# Notebook: changes to a nanobody against the copper chaperone PCu(A)C

The target is the copper chaperone PCu(A)C from Pseudoalteromonas, shown here as a chain that may be one domain of it.

Target sequence: MYKRIMSALWMLLAVQSQAAEEALTIDSVVPSHMELAFPNDAKVYPDSSDFTVLNTVLMSNDSGERFATVTLKNQSSGRRTLTQKHLLALTANGQRIMPMELSEHFNGGETLSLTLSFGESKFPLLQVYTRN

Starting nanobody, numbered sequentially from its first residue: QVQLQESGGGLVQPGGSLRLSCSASGSTLNIYRMGWYRQALGKQRELVANITYSGTAKYIDSVKGRFTISRDNAKNMVYLQMNSLKPEDTAVYFCNAKMYDGRGIFEFYDYWGQGTQVTVSS

Here is the predicted structure of the unmutated complex.
């Protein structure tokens, strides 16, 4: 009787563990005005563009896969294409990484929200940024 | 629309080796994880190994040290090198690709191959 209940509990825990591993949770957000000074922190910039990050929600799962929902605006009056080269994320250990490959069209002045993958990292993302 | 095609299955003696290959075609951007699952007769499909876009691999305990997963992102290929095969490894092996769509409403997708039979018998 007791062993059968324990076996069913283990199956339920295994299923719950798999689902929790895949689920995204919100990470902390570093304020945009906070100055970060890592050792070996060379200023590394993405390709110049007319895109501005308006806000960012950083997310991850238990496997250490890093995602961000970013709201971006095309500041120009013309159509622009956002690619992975226009974005960098700063990790908590001072690395700068691009998101996985993407191609998104923005009309002039358009604001869109996108969810981006940054792959696996031991360290959470702190911010996502563009370059004018 | 991702299409997965497995190859490399077959019949092999215990202690033998096989190399499974899986190619991904179609809209392959945003595949963030690929893997191999297996399903033995009368059992549920189980993870064998997976590998992230950055190359981090994970294995179930029963295959650690015998199986190696690898990935070629440029070719959209994933491989499973299976060494020291045991009768317990007999199953249909399925390739899996996990993809996200970050445009509009954010979604996760799983894509599966049709499977390739691996039979380990004396």
């Amino acid at each position: 009787m007791y062993k059968r209940i324990m076996s069913a509990l283990w199956m339920l825990l295994a299923v719950q563990s798999q689902a929790a591993e895949e689920a995204l949770t919100i990470d902390s957000v570093v304020p945009s005005h906070m100055e970060l000074a890592f050792p070996n922190d060379a200023k590394v910039y993405p390709d110049s563009s007319d895109f501005t990050v308006l806000n960012t929600v950083l997310m991850s799962n238990d496997s250490g896969e890093r995602f961000a929902t970013v709201t971006l605006k095309n500041q120009s009056s013309g159509r622009r294409t956002l690619t992975q080269k226009h974005l960098l994320a700063l990790t908590a250990n001072g690395q700068r990484i691009m998101p996985m490959e993407l191609s998104e069209h923005f009309n002039g002045g358009e604001t869109l929200s996108l969810t981006l993958s940054f792959g696996e990292s031991k360290f959470p993302l702190l911010q996502v940024y563009t370059r004018n | 629309q991702v299409q997965l095609q497995e190859s490399g299955g077959g019949l092999v003696q215990p202690g033998g080796s096989l190399r499974l290959s899986c190619s991904a075609s179609g809209s392959t951007l945003n595949i963030y994880r690929m893997g191999w699952y297996r399903q033995a007769l009368g059992k549920q499909r189980e993870l064998v190994a997976n590998i992230t876009y950055s190359g981090t691999a994970k294995y179930i305990d029963s295959v650690k040290g015998r199986f190696t997963i690898s990935r070629d992102n440029a070719k959209n290929m994933v491989y499973l090198q299976m060494n020291s095969l045991k009768p317990e490894d007999t199953a249909v092996y399925f390739c899996n690709a996990k993809m996200y769509d970050g445009r509009g409403i954010f979604e996760f997708y799983d894509y599966w191959g049709q499977g390739t039979q691996v039979t380990v018998s004396s």

The structures and the changes in binding described below were all computed; none was measured.

## Tyr100→Phe and Phe106→Gly

It would seem that Tyr100→Phe with Phe106→Gly left the predicted affinity for the target far higher, and the pair was carried into the parent sequence. Both residues sit in CDR3. Tyr100 had lain against the target's Phe67, Leu116 and Ser117, its side chain hydrogen-bonded to the backbone of Ser117. Phe100 gave up that bond but still covered Phe67 and Ser117, and also met Thr115. Phe106 had packed against the target's Leu24, Phe67 and Thr115; Gly106 offered only a backbone hydrogen bond to Thr115. The whole pose moved, and the binder's Gly104 gained backbone hydrogen bonds with the target's Ser113 and Thr115. That added backbone pairing may account for part of the gain, though the two changes were not separated.

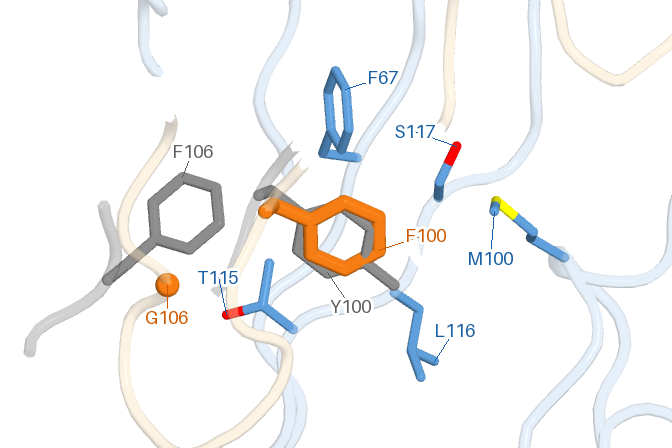
Tyr100→Phe and Phe106→Gly, with the old binder laid onto the new pose; the target's Phe67, Met100, Thr115, Leu116 and Ser117 are in blue, the old side chains in gray and the new ones in orange. Throughout, dashed lines are the polar contacts of just the one model drawn; the discussion ignores those that don't recur across predictions.

## Gly106→Ser and Phe108→Tyr

Change: Gly106→Ser with Phe108→Tyr, both in CDR3. Predicted effect on the binder's hold on the target: far looser. The parent sequence stayed as it was. Gly106 had made a backbone hydrogen bond to the target's Thr115, and Phe108 had packed against the target's Leu24 and Phe67. The model could not settle on a placement for the variant, so its new contacts cannot be read. Tyrosine's added hydroxyl may suit the greasy surface of Leu24 and Phe67 less well than plain phenylalanine, but the serine could equally have contributed.

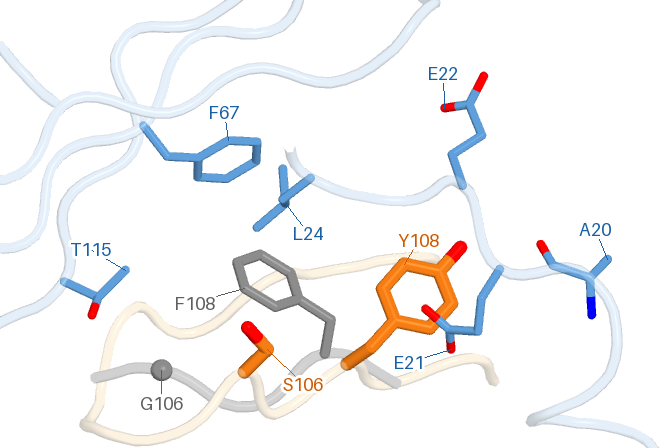
Phe108→Tyr and Gly106→Ser, with the variant laid onto the earlier pose, near the target's Ala20, Glu21, Glu22, Leu24, Phe67 and Thr115.

## Asp110→His and Tyr111→His

The Asp110→His, Tyr111→His variant looked, by prediction, like a far worse binder than the parent sequence, which was kept. These residues lie at the far end of CDR3. Asp110 had sat close to the target's Glu21, two negative charges side by side, while Tyr111 had no lasting contact with the target. Removing the aspartate should have eased that repulsion, so the known contacts do not explain the loss. The candidate's own pose was too uncertain to help.

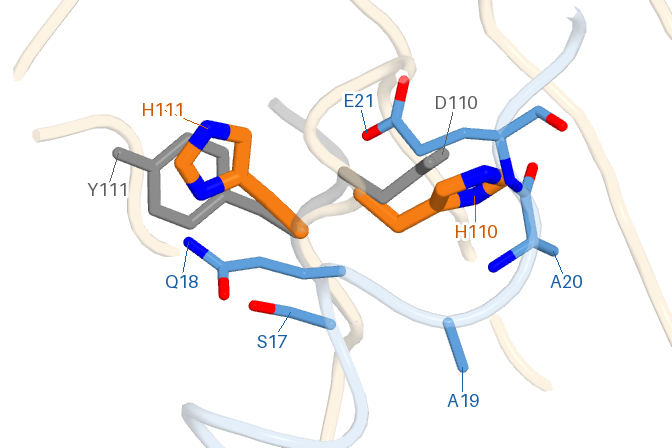
Asp110→His and Tyr111→His, with the variant laid onto the earlier pose, near the target's Ser17, Gln18, Ala19, Ala20 and Glu21.

## Asn30→Met and Tyr53→Asn

As long as Asn30→Met and Tyr53→Asn were both included, the binder was predicted to underperform the parent sequence by a wide margin. Neither change was kept. Asn30, in CDR1, had only grazed the target's Met100. Tyr53, in CDR2, had packed its ring against that same methionine. Asparagine is smaller, polar and has no ring, so it may have left Met100 poorly covered. The prediction gave no dependable pose to confirm this, and the methionine at position 30 was not tested apart.

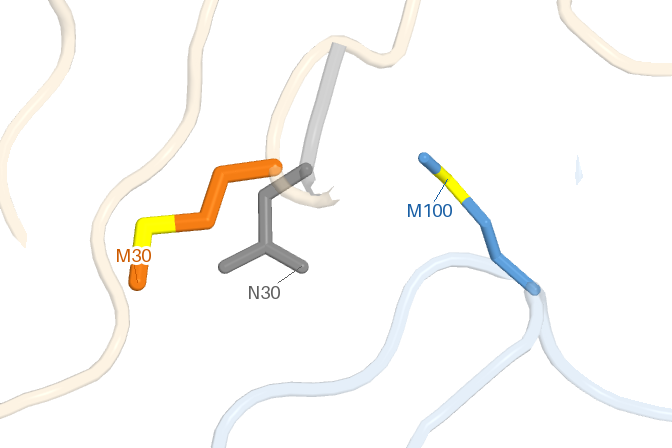
Asn30→Met, with the variant laid onto the earlier pose, beside the target's Met100.

## Phe100→Arg and Ile105→Leu

Introducing Phe100→Arg with Ile105→Leu was predicted to lower binding to the target severely, so the parent sequence did not change. Both positions are in CDR3. Phe100 had packed against the target's Phe67, Thr115 and Ser117, and the backbone of Ile105 had hydrogen-bonded to Thr115. No trustworthy arrangement came out for the variant. A long, charged arginine may be a poor replacement for a ring resting on Phe67. How much the leucine mattered is unknown.

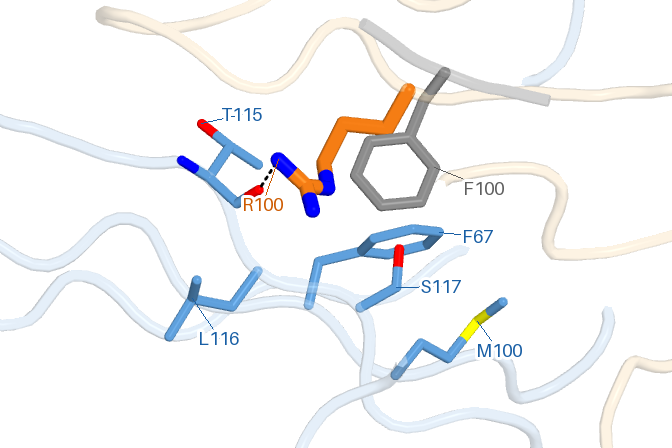
Phe100→Arg, near the target's Phe67, Met100, Thr115, Leu116 and Ser117.

## Phe108→Thr and Tyr109→Arg

It would seem that Phe108→Thr with Tyr109→Arg left the predicted affinity for the target far lower, and the parent sequence stood. Phe108, in CDR3, had packed against the target's Leu24 and Phe67; its neighbor Tyr109 had made only slight contact with the target's Gln18. Threonine is much smaller than phenylalanine and has no ring, so it probably could not fill the same greasy space. The variant's placement was unresolved, and the arginine's share of the loss remains open.

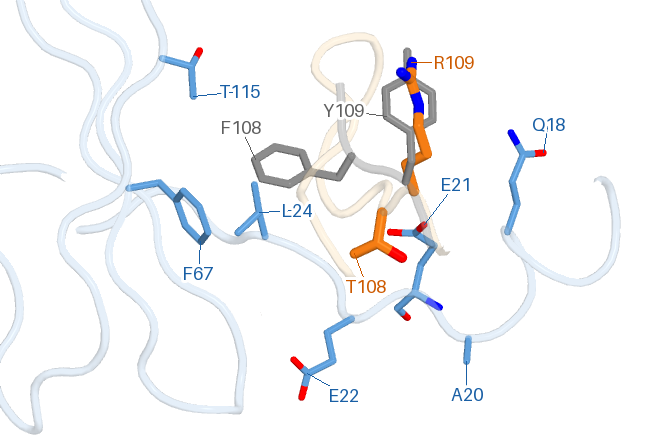
Phe108→Thr and Tyr109→Arg, with the variant laid onto the earlier pose, near the target's Gln18, Ala20, Glu21, Glu22, Leu24, Phe67 and Thr115.

## Phe100→Ile and Ile105→Val

Change: Phe100→Ile with Ile105→Val. Predicted effect on the binder's hold on the target: far looser. The parent sequence was retained. Both changes, in CDR3, swapped one greasy side chain for another. Phe100 had covered the target's Phe67, Thr115 and Ser117; isoleucine is greasy too, but has no ring. Ile105 had reached Thr115 through its backbone, a contact that valine need not have removed. With no clear pose for the candidate, the contacts do not explain so large a loss.

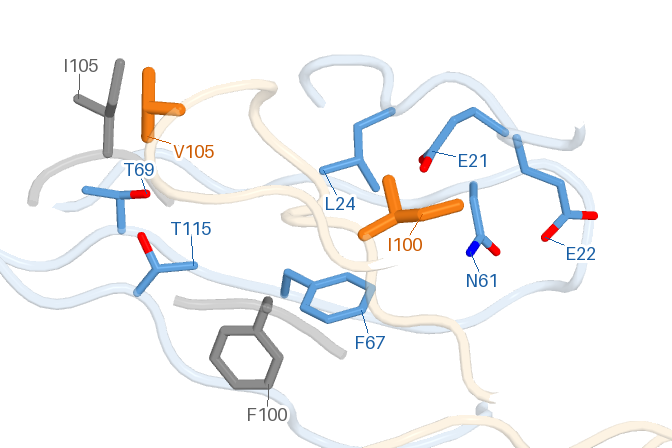
Phe100→Ile and Ile105→Val, with the variant laid onto the earlier pose, near the target's Glu21, Glu22, Leu24, Asn61, Phe67, Thr69 and Thr115.

## Phe100→Tyr and Ile105→Leu

The Phe100→Tyr, Ile105→Leu variant looked, by prediction, like a far worse binder than the parent sequence, and was set aside. The first change restored the starting residue at position 100 of CDR3, but in a different setting, with Gly106 nearby. Phe100 had packed against the target's Phe67, Thr115 and Ser117, while the backbone of Ile105 had bonded to Thr115. The variant's pose was not reliable enough to show what became of these contacts. Ile105→Leu had also been present in the Phe100→Arg candidate, so either position could be responsible.

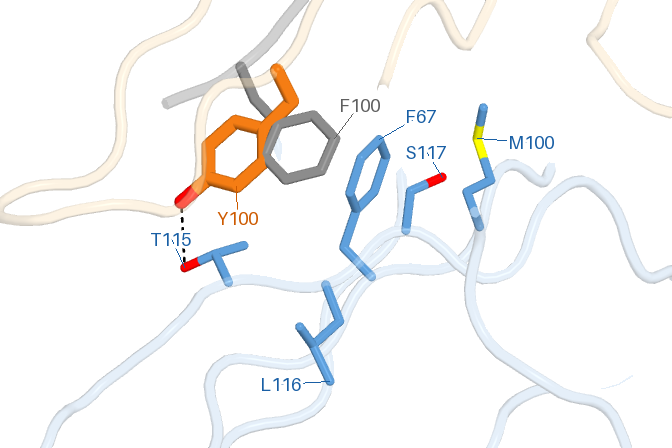
Phe100→Tyr, near the target's Phe67, Met100, Thr115, Leu116 and Ser117.

## Leu29→Met and Phe100→Thr

As long as Leu29→Met and Phe100→Thr were included, the binder was predicted to track the parent sequence closely. With no clear gain, neither was adopted. In CDR1, Leu29 had just brushed the target's Met100, whereas Met29 packed against the target's Glu101 and Leu102. In CDR3, Thr100 kept contact with the target's Phe67 and Thr115 and hydrogen-bonded through its side chain to the backbone of Thr115, but lost Ser117. Elsewhere, the binder's Thr52 and Ser54 gained hydrogen bonds to the target's Glu120, while Lys58 lost its salt bridge there and Ile105 its backbone bond to Thr115. These gains and losses may roughly have canceled.

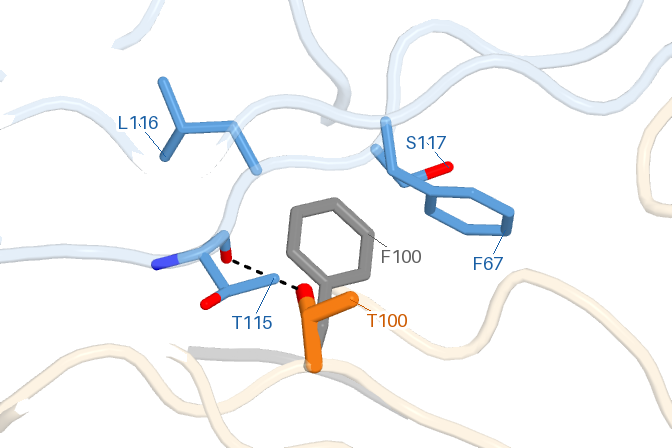
Phe100→Thr, with the old binder laid onto the new pose, near the target's Phe67, Thr115, Leu116 and Ser117.

## Tyr53→Trp and Gly102→Arg

Introducing Tyr53→Trp with Gly102→Arg was predicted to raise binding to the target plainly, and both entered the parent sequence. In CDR2, Tyr53 had touched only the target's Met100. Trp53 covered Pro99, Met100, Ser117, Phe118 and Gly119, and hydrogen-bonded to Ser117. In CDR3, Gly102 had paired with Thr115 backbone to backbone. Arg102 kept that pairing, and its side chain added hydrogen bonds to the backbones of the target's Glu101 and Thr115, a salt bridge with Glu104 and packing on Leu114. Some backbone bonds made by the binder's Gly104 and Ile105 were lost. The larger ring and the new positive charge may have outweighed them, but their shares cannot be divided.

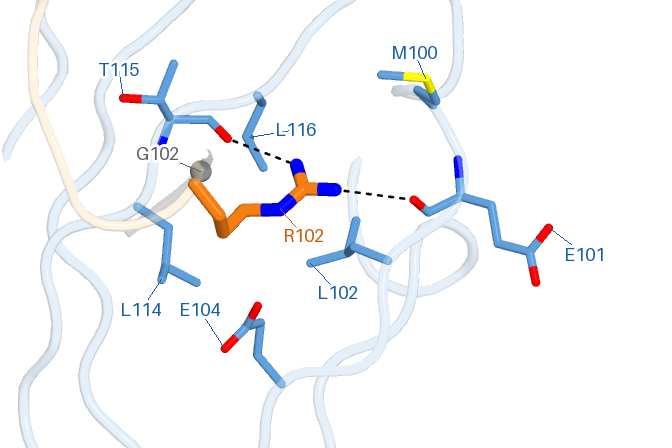
Gly102→Arg, near the target's Met100, Glu101, Leu102, Glu104, Leu114, Thr115 and Leu116.

## Arg33→Glu and Tyr109→Glu

It would seem that Arg33→Glu with Tyr109→Glu left the predicted affinity for the target far lower; the parent sequence was unchanged. Arg33, in CDR1, had formed salt bridges with the target's Glu22 and Glu65 and a hydrogen bond to Ser63. Glu33 held no lasting contact. Nor did Glu109 in CDR3, where Tyr109 had packed against the target's Gln18. The pose shifted, and the salt bridge between the binder's Lys58 and the target's Glu120 disappeared. A negative charge at position 33 would be expected to repel the acidic pair that arginine had held, though Tyr109→Glu may also have contributed.

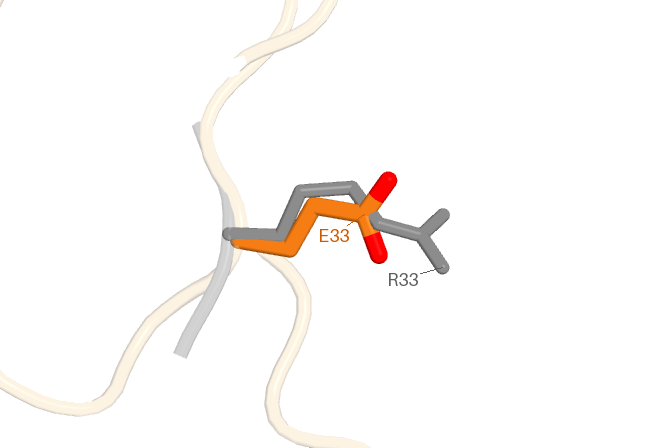
Arg33→Glu, with the old binder laid onto the new pose; no target residue lies close enough to be drawn.

## Leu29→Ile and Trp53→Ile

Change: Leu29→Ile with Trp53→Ile. Predicted effect on the binder's hold on the target: looser, by a plain margin. The parent sequence kept its leucine and tryptophan. Ile29, in CDR1, brushed the target's Met100 much as Leu29 had. In CDR2, Ile53 still packed on Met100 but lost Pro99, Ser117, Phe118 and Gly119, along with the hydrogen bond to Ser117. The binder's Thr52 and Ser54 gained hydrogen bonds to the target's Glu120, while Lys58 lost its salt bridge there. Isoleucine's smaller, ringless side chain probably covers too little of this surface.

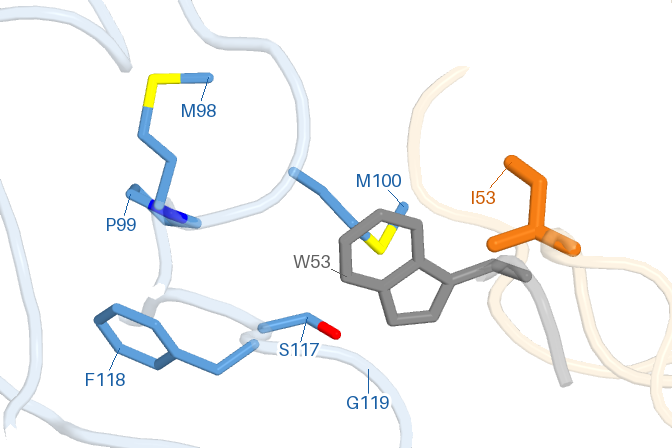
Trp53→Ile, near the target's Met98, Pro99, Met100, Ser117, Phe118 and Gly119.

## Leu29→Ala and Arg102→Lys

The Leu29→Ala, Arg102→Lys variant looked, by prediction, like neither a better nor a worse binder than the parent sequence, which stayed in place. Leu29 had barely met the target's Met100, and Ala29 met nothing steadily. In CDR3, Lys102 lost the arginine's side-chain hydrogen bonds to the backbones of the target's Glu101 and Thr115, and its salt bridge with Glu104. It still packed against Glu104 and the target's Leu102, and kept its backbone pairing with Thr115. Holding a positive charge near Glu104 may have softened the loss.

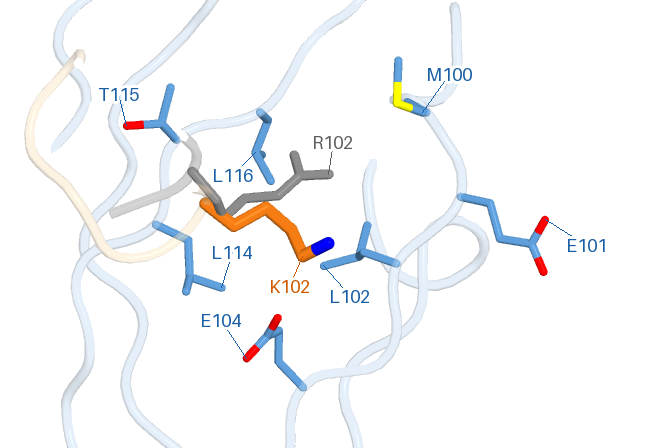
Arg102→Lys, near the target's Met100, Glu101, Leu102, Glu104, Leu114, Thr115 and Leu116.

## Met99→Ala and Arg103→Tyr

As long as Met99→Ala and Arg103→Tyr were included, the binder was predicted to outbind the parent sequence plainly. Both were carried forward. Met99, in CDR3, had no lasting target contact, and neither did Ala99. Arg103 had made a salt bridge with the target's Glu104; Tyr103 replaced it with a hydrogen bond to Glu104 and packing on Glu104 and Leu114. The binder's Gly104 regained backbone pairing with Ser113, and Ile105 its backbone bond to Thr115, while Arg102 lost its salt bridge with Glu104. Tyrosine can offer both a ring to Leu114 and a polar group to Glu104, which may have helped, although Met99→Ala was never tested alone.

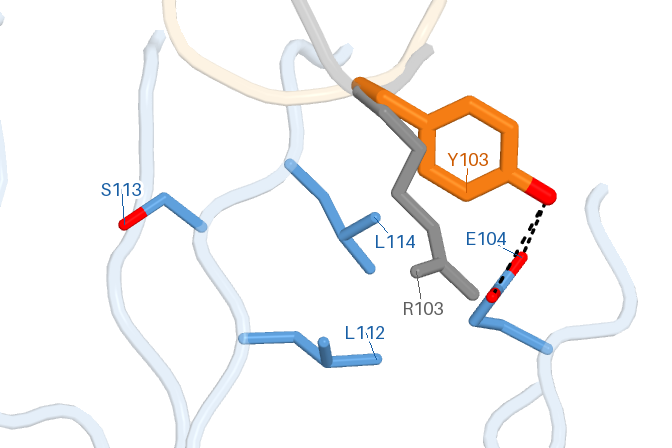
Arg103→Tyr, near the target's Glu104, Leu112, Ser113 and Leu114.

## Asp101→Asn and Gly106→Phe

Introducing Asp101→Asn with Gly106→Phe was predicted to leave binding to the target intact, with no gain to justify a new parent sequence. Asn101, in CDR3, touched the target's Thr115 as lightly as Asp101 had. Phe106 exchanged glycine's backbone bond to Thr115 for packing on the target's Leu24, Ile26 and Met59. The binder's Ile105 gained packing on Val57 and Met59 but lost its backbone bond to Thr115, and Gly104 lost its pairing with Ser113. New greasy contact may have made up for the lost backbone bonds.

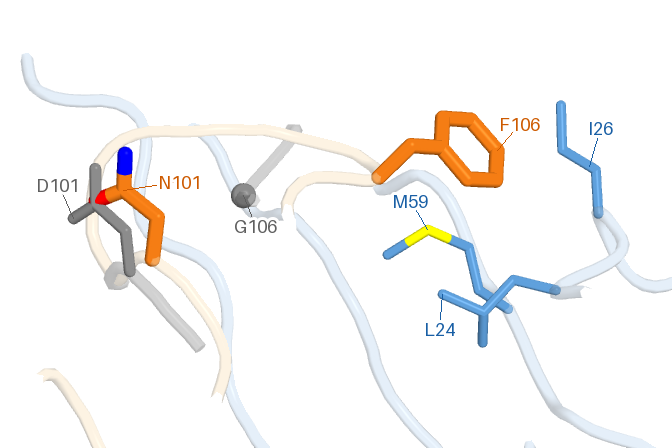
Gly106→Phe and Asp101→Asn, with the old binder laid onto the new pose, near the target's Leu24, Ile26 and Met59.

## Asn30→Glu and Ile105→Pro

It would seem that Asn30→Glu with Ile105→Pro left the predicted affinity for the target far lower, and the parent sequence was kept. Asn30, in CDR1, had only skimmed the target's Met100. Ile105, in CDR3, had hydrogen-bonded to Thr115 through its backbone. Proline is stiff and tends to disrupt backbone pairing, which may have undone this stretch of the loop. The model found no stable answer for the pose, and the new glutamate cannot be ruled out as a cause.

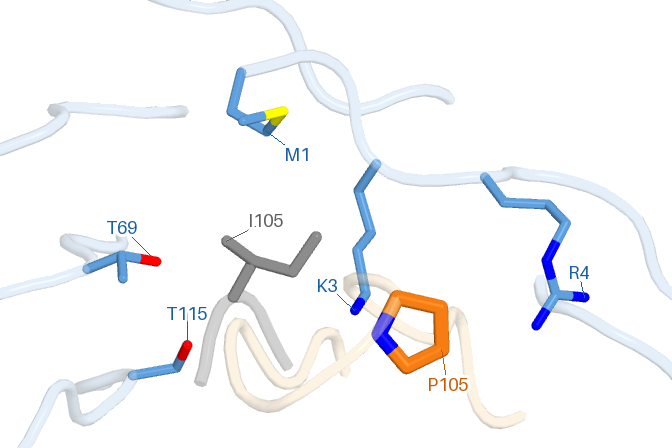
Ile105→Pro, with the variant laid onto the earlier pose, near the target's Met1, Lys3, Arg4, Thr69 and Thr115.

## Trp53→Ile and Tyr109→Trp

Change: Trp53→Ile with Tyr109→Trp. Predicted effect on the binder's hold on the target: far looser. The parent sequence remained. Trp53, in CDR2, had covered the target's Pro99, Met100, Phe118 and Gly119 and hydrogen-bonded to Ser117; Ile53 kept no lasting contact. Position 109, in CDR3, had none before or after. The pose shifted, costing the binder's Arg33 its hydrogen bond to Ser63 and Lys58 its salt bridge with Glu120. Losing the large ring at position 53 is a likely factor, as in the earlier isoleucine candidate, but the bulky Trp109 may have added to the harm.

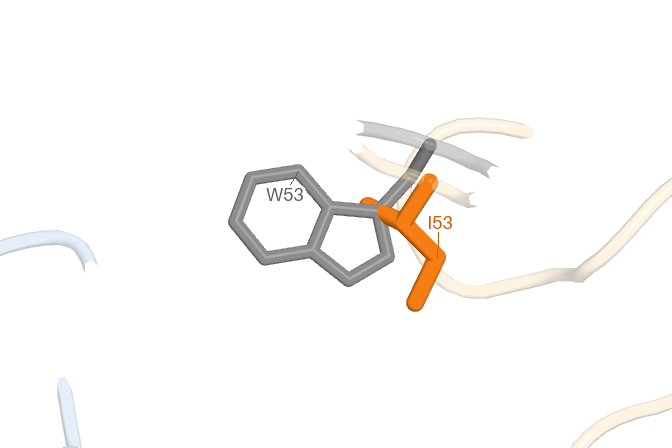
Trp53→Ile, with the old binder laid onto the new pose; no target residue lies close enough to be drawn.

## Trp53→Arg and Ile105→Leu

The Trp53→Arg, Ile105→Leu variant looked, by prediction, like a far worse binder than the parent sequence, which was not altered. Arg53 packed only on the target's Met100, losing the rest of tryptophan's surface and its bond to Ser117. In CDR3, Leu105 packed on the target's Thr69 but gave up the backbone bond to Thr115. The binder's Lys58 also lost its salt bridge with Glu120, despite new hydrogen bonds there from Thr52 and Ser54. A charged, ringless side chain seems poorly matched to the greasy patch under Trp53, though the leucine may share the blame.

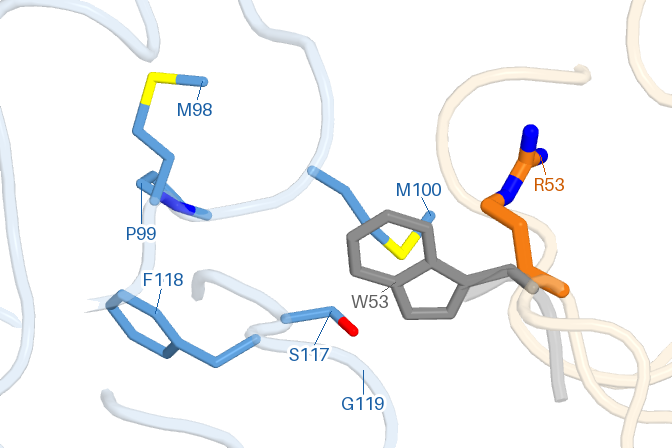
Trp53→Arg, near the target's Met98, Pro99, Met100, Ser117, Phe118 and Gly119.

## The final sequence

The best candidate overall was the parent sequence as it stood after Met99→Ala and Arg103→Tyr. It also carries Tyr53→Trp, Ala99's neighbor Phe100, Arg102 and Gly106, and is predicted to bind far better than the starting nanobody.

Final nanobody sequence: QVQLQESGGGLVQPGGSLRLSCSASGSTLNIYRMGWYRQALGKQRELVANITWSGTAKYIDSVKGRFTISRDNAKNMVYLQMNSLKPEDTAVYFCNAKAFDRYGIGEFYDYWGQGTQVTVSS

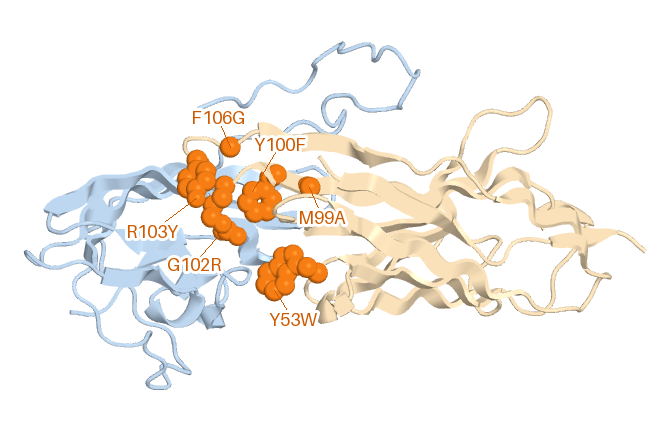
The whole final complex, with the target in pale blue, the binder in pale orange and the side chains that differ from the start as orange spheres.

## What this target wants from a binder

The predictions favor a large aromatic side chain at position 53, best as tryptophan, spread over the target's Pro99, Met100, Phe118 and Gly119. Asparagine, isoleucine and arginine all came with losses there, always alongside a second change.

They favor positive charge facing the target's acidic residues. Arg33 holds Glu22 and Glu65, and reversing its charge is best avoided. Position 102 accepted arginine or lysine, and position 103 did well as tyrosine, which meets both Glu104 and Leu114.

The stretch from Gly104 to Gly106 works largely through its backbone, against the target's Ser113 and Thr115. Proline at 105 looks risky; leucine and valine there also accompanied large losses, but never alone. Position 106 tolerated either glycine or phenylalanine, while serine appeared only in a failed pair.

Phe108 is best left as a plain aromatic against the target's Leu24 and Phe67. Phe100 is a sound choice over Phe67, though not a strict need, since threonine held level beside Leu29→Met. Position 29 matters little: methionine and alanine were both tolerated in pairs.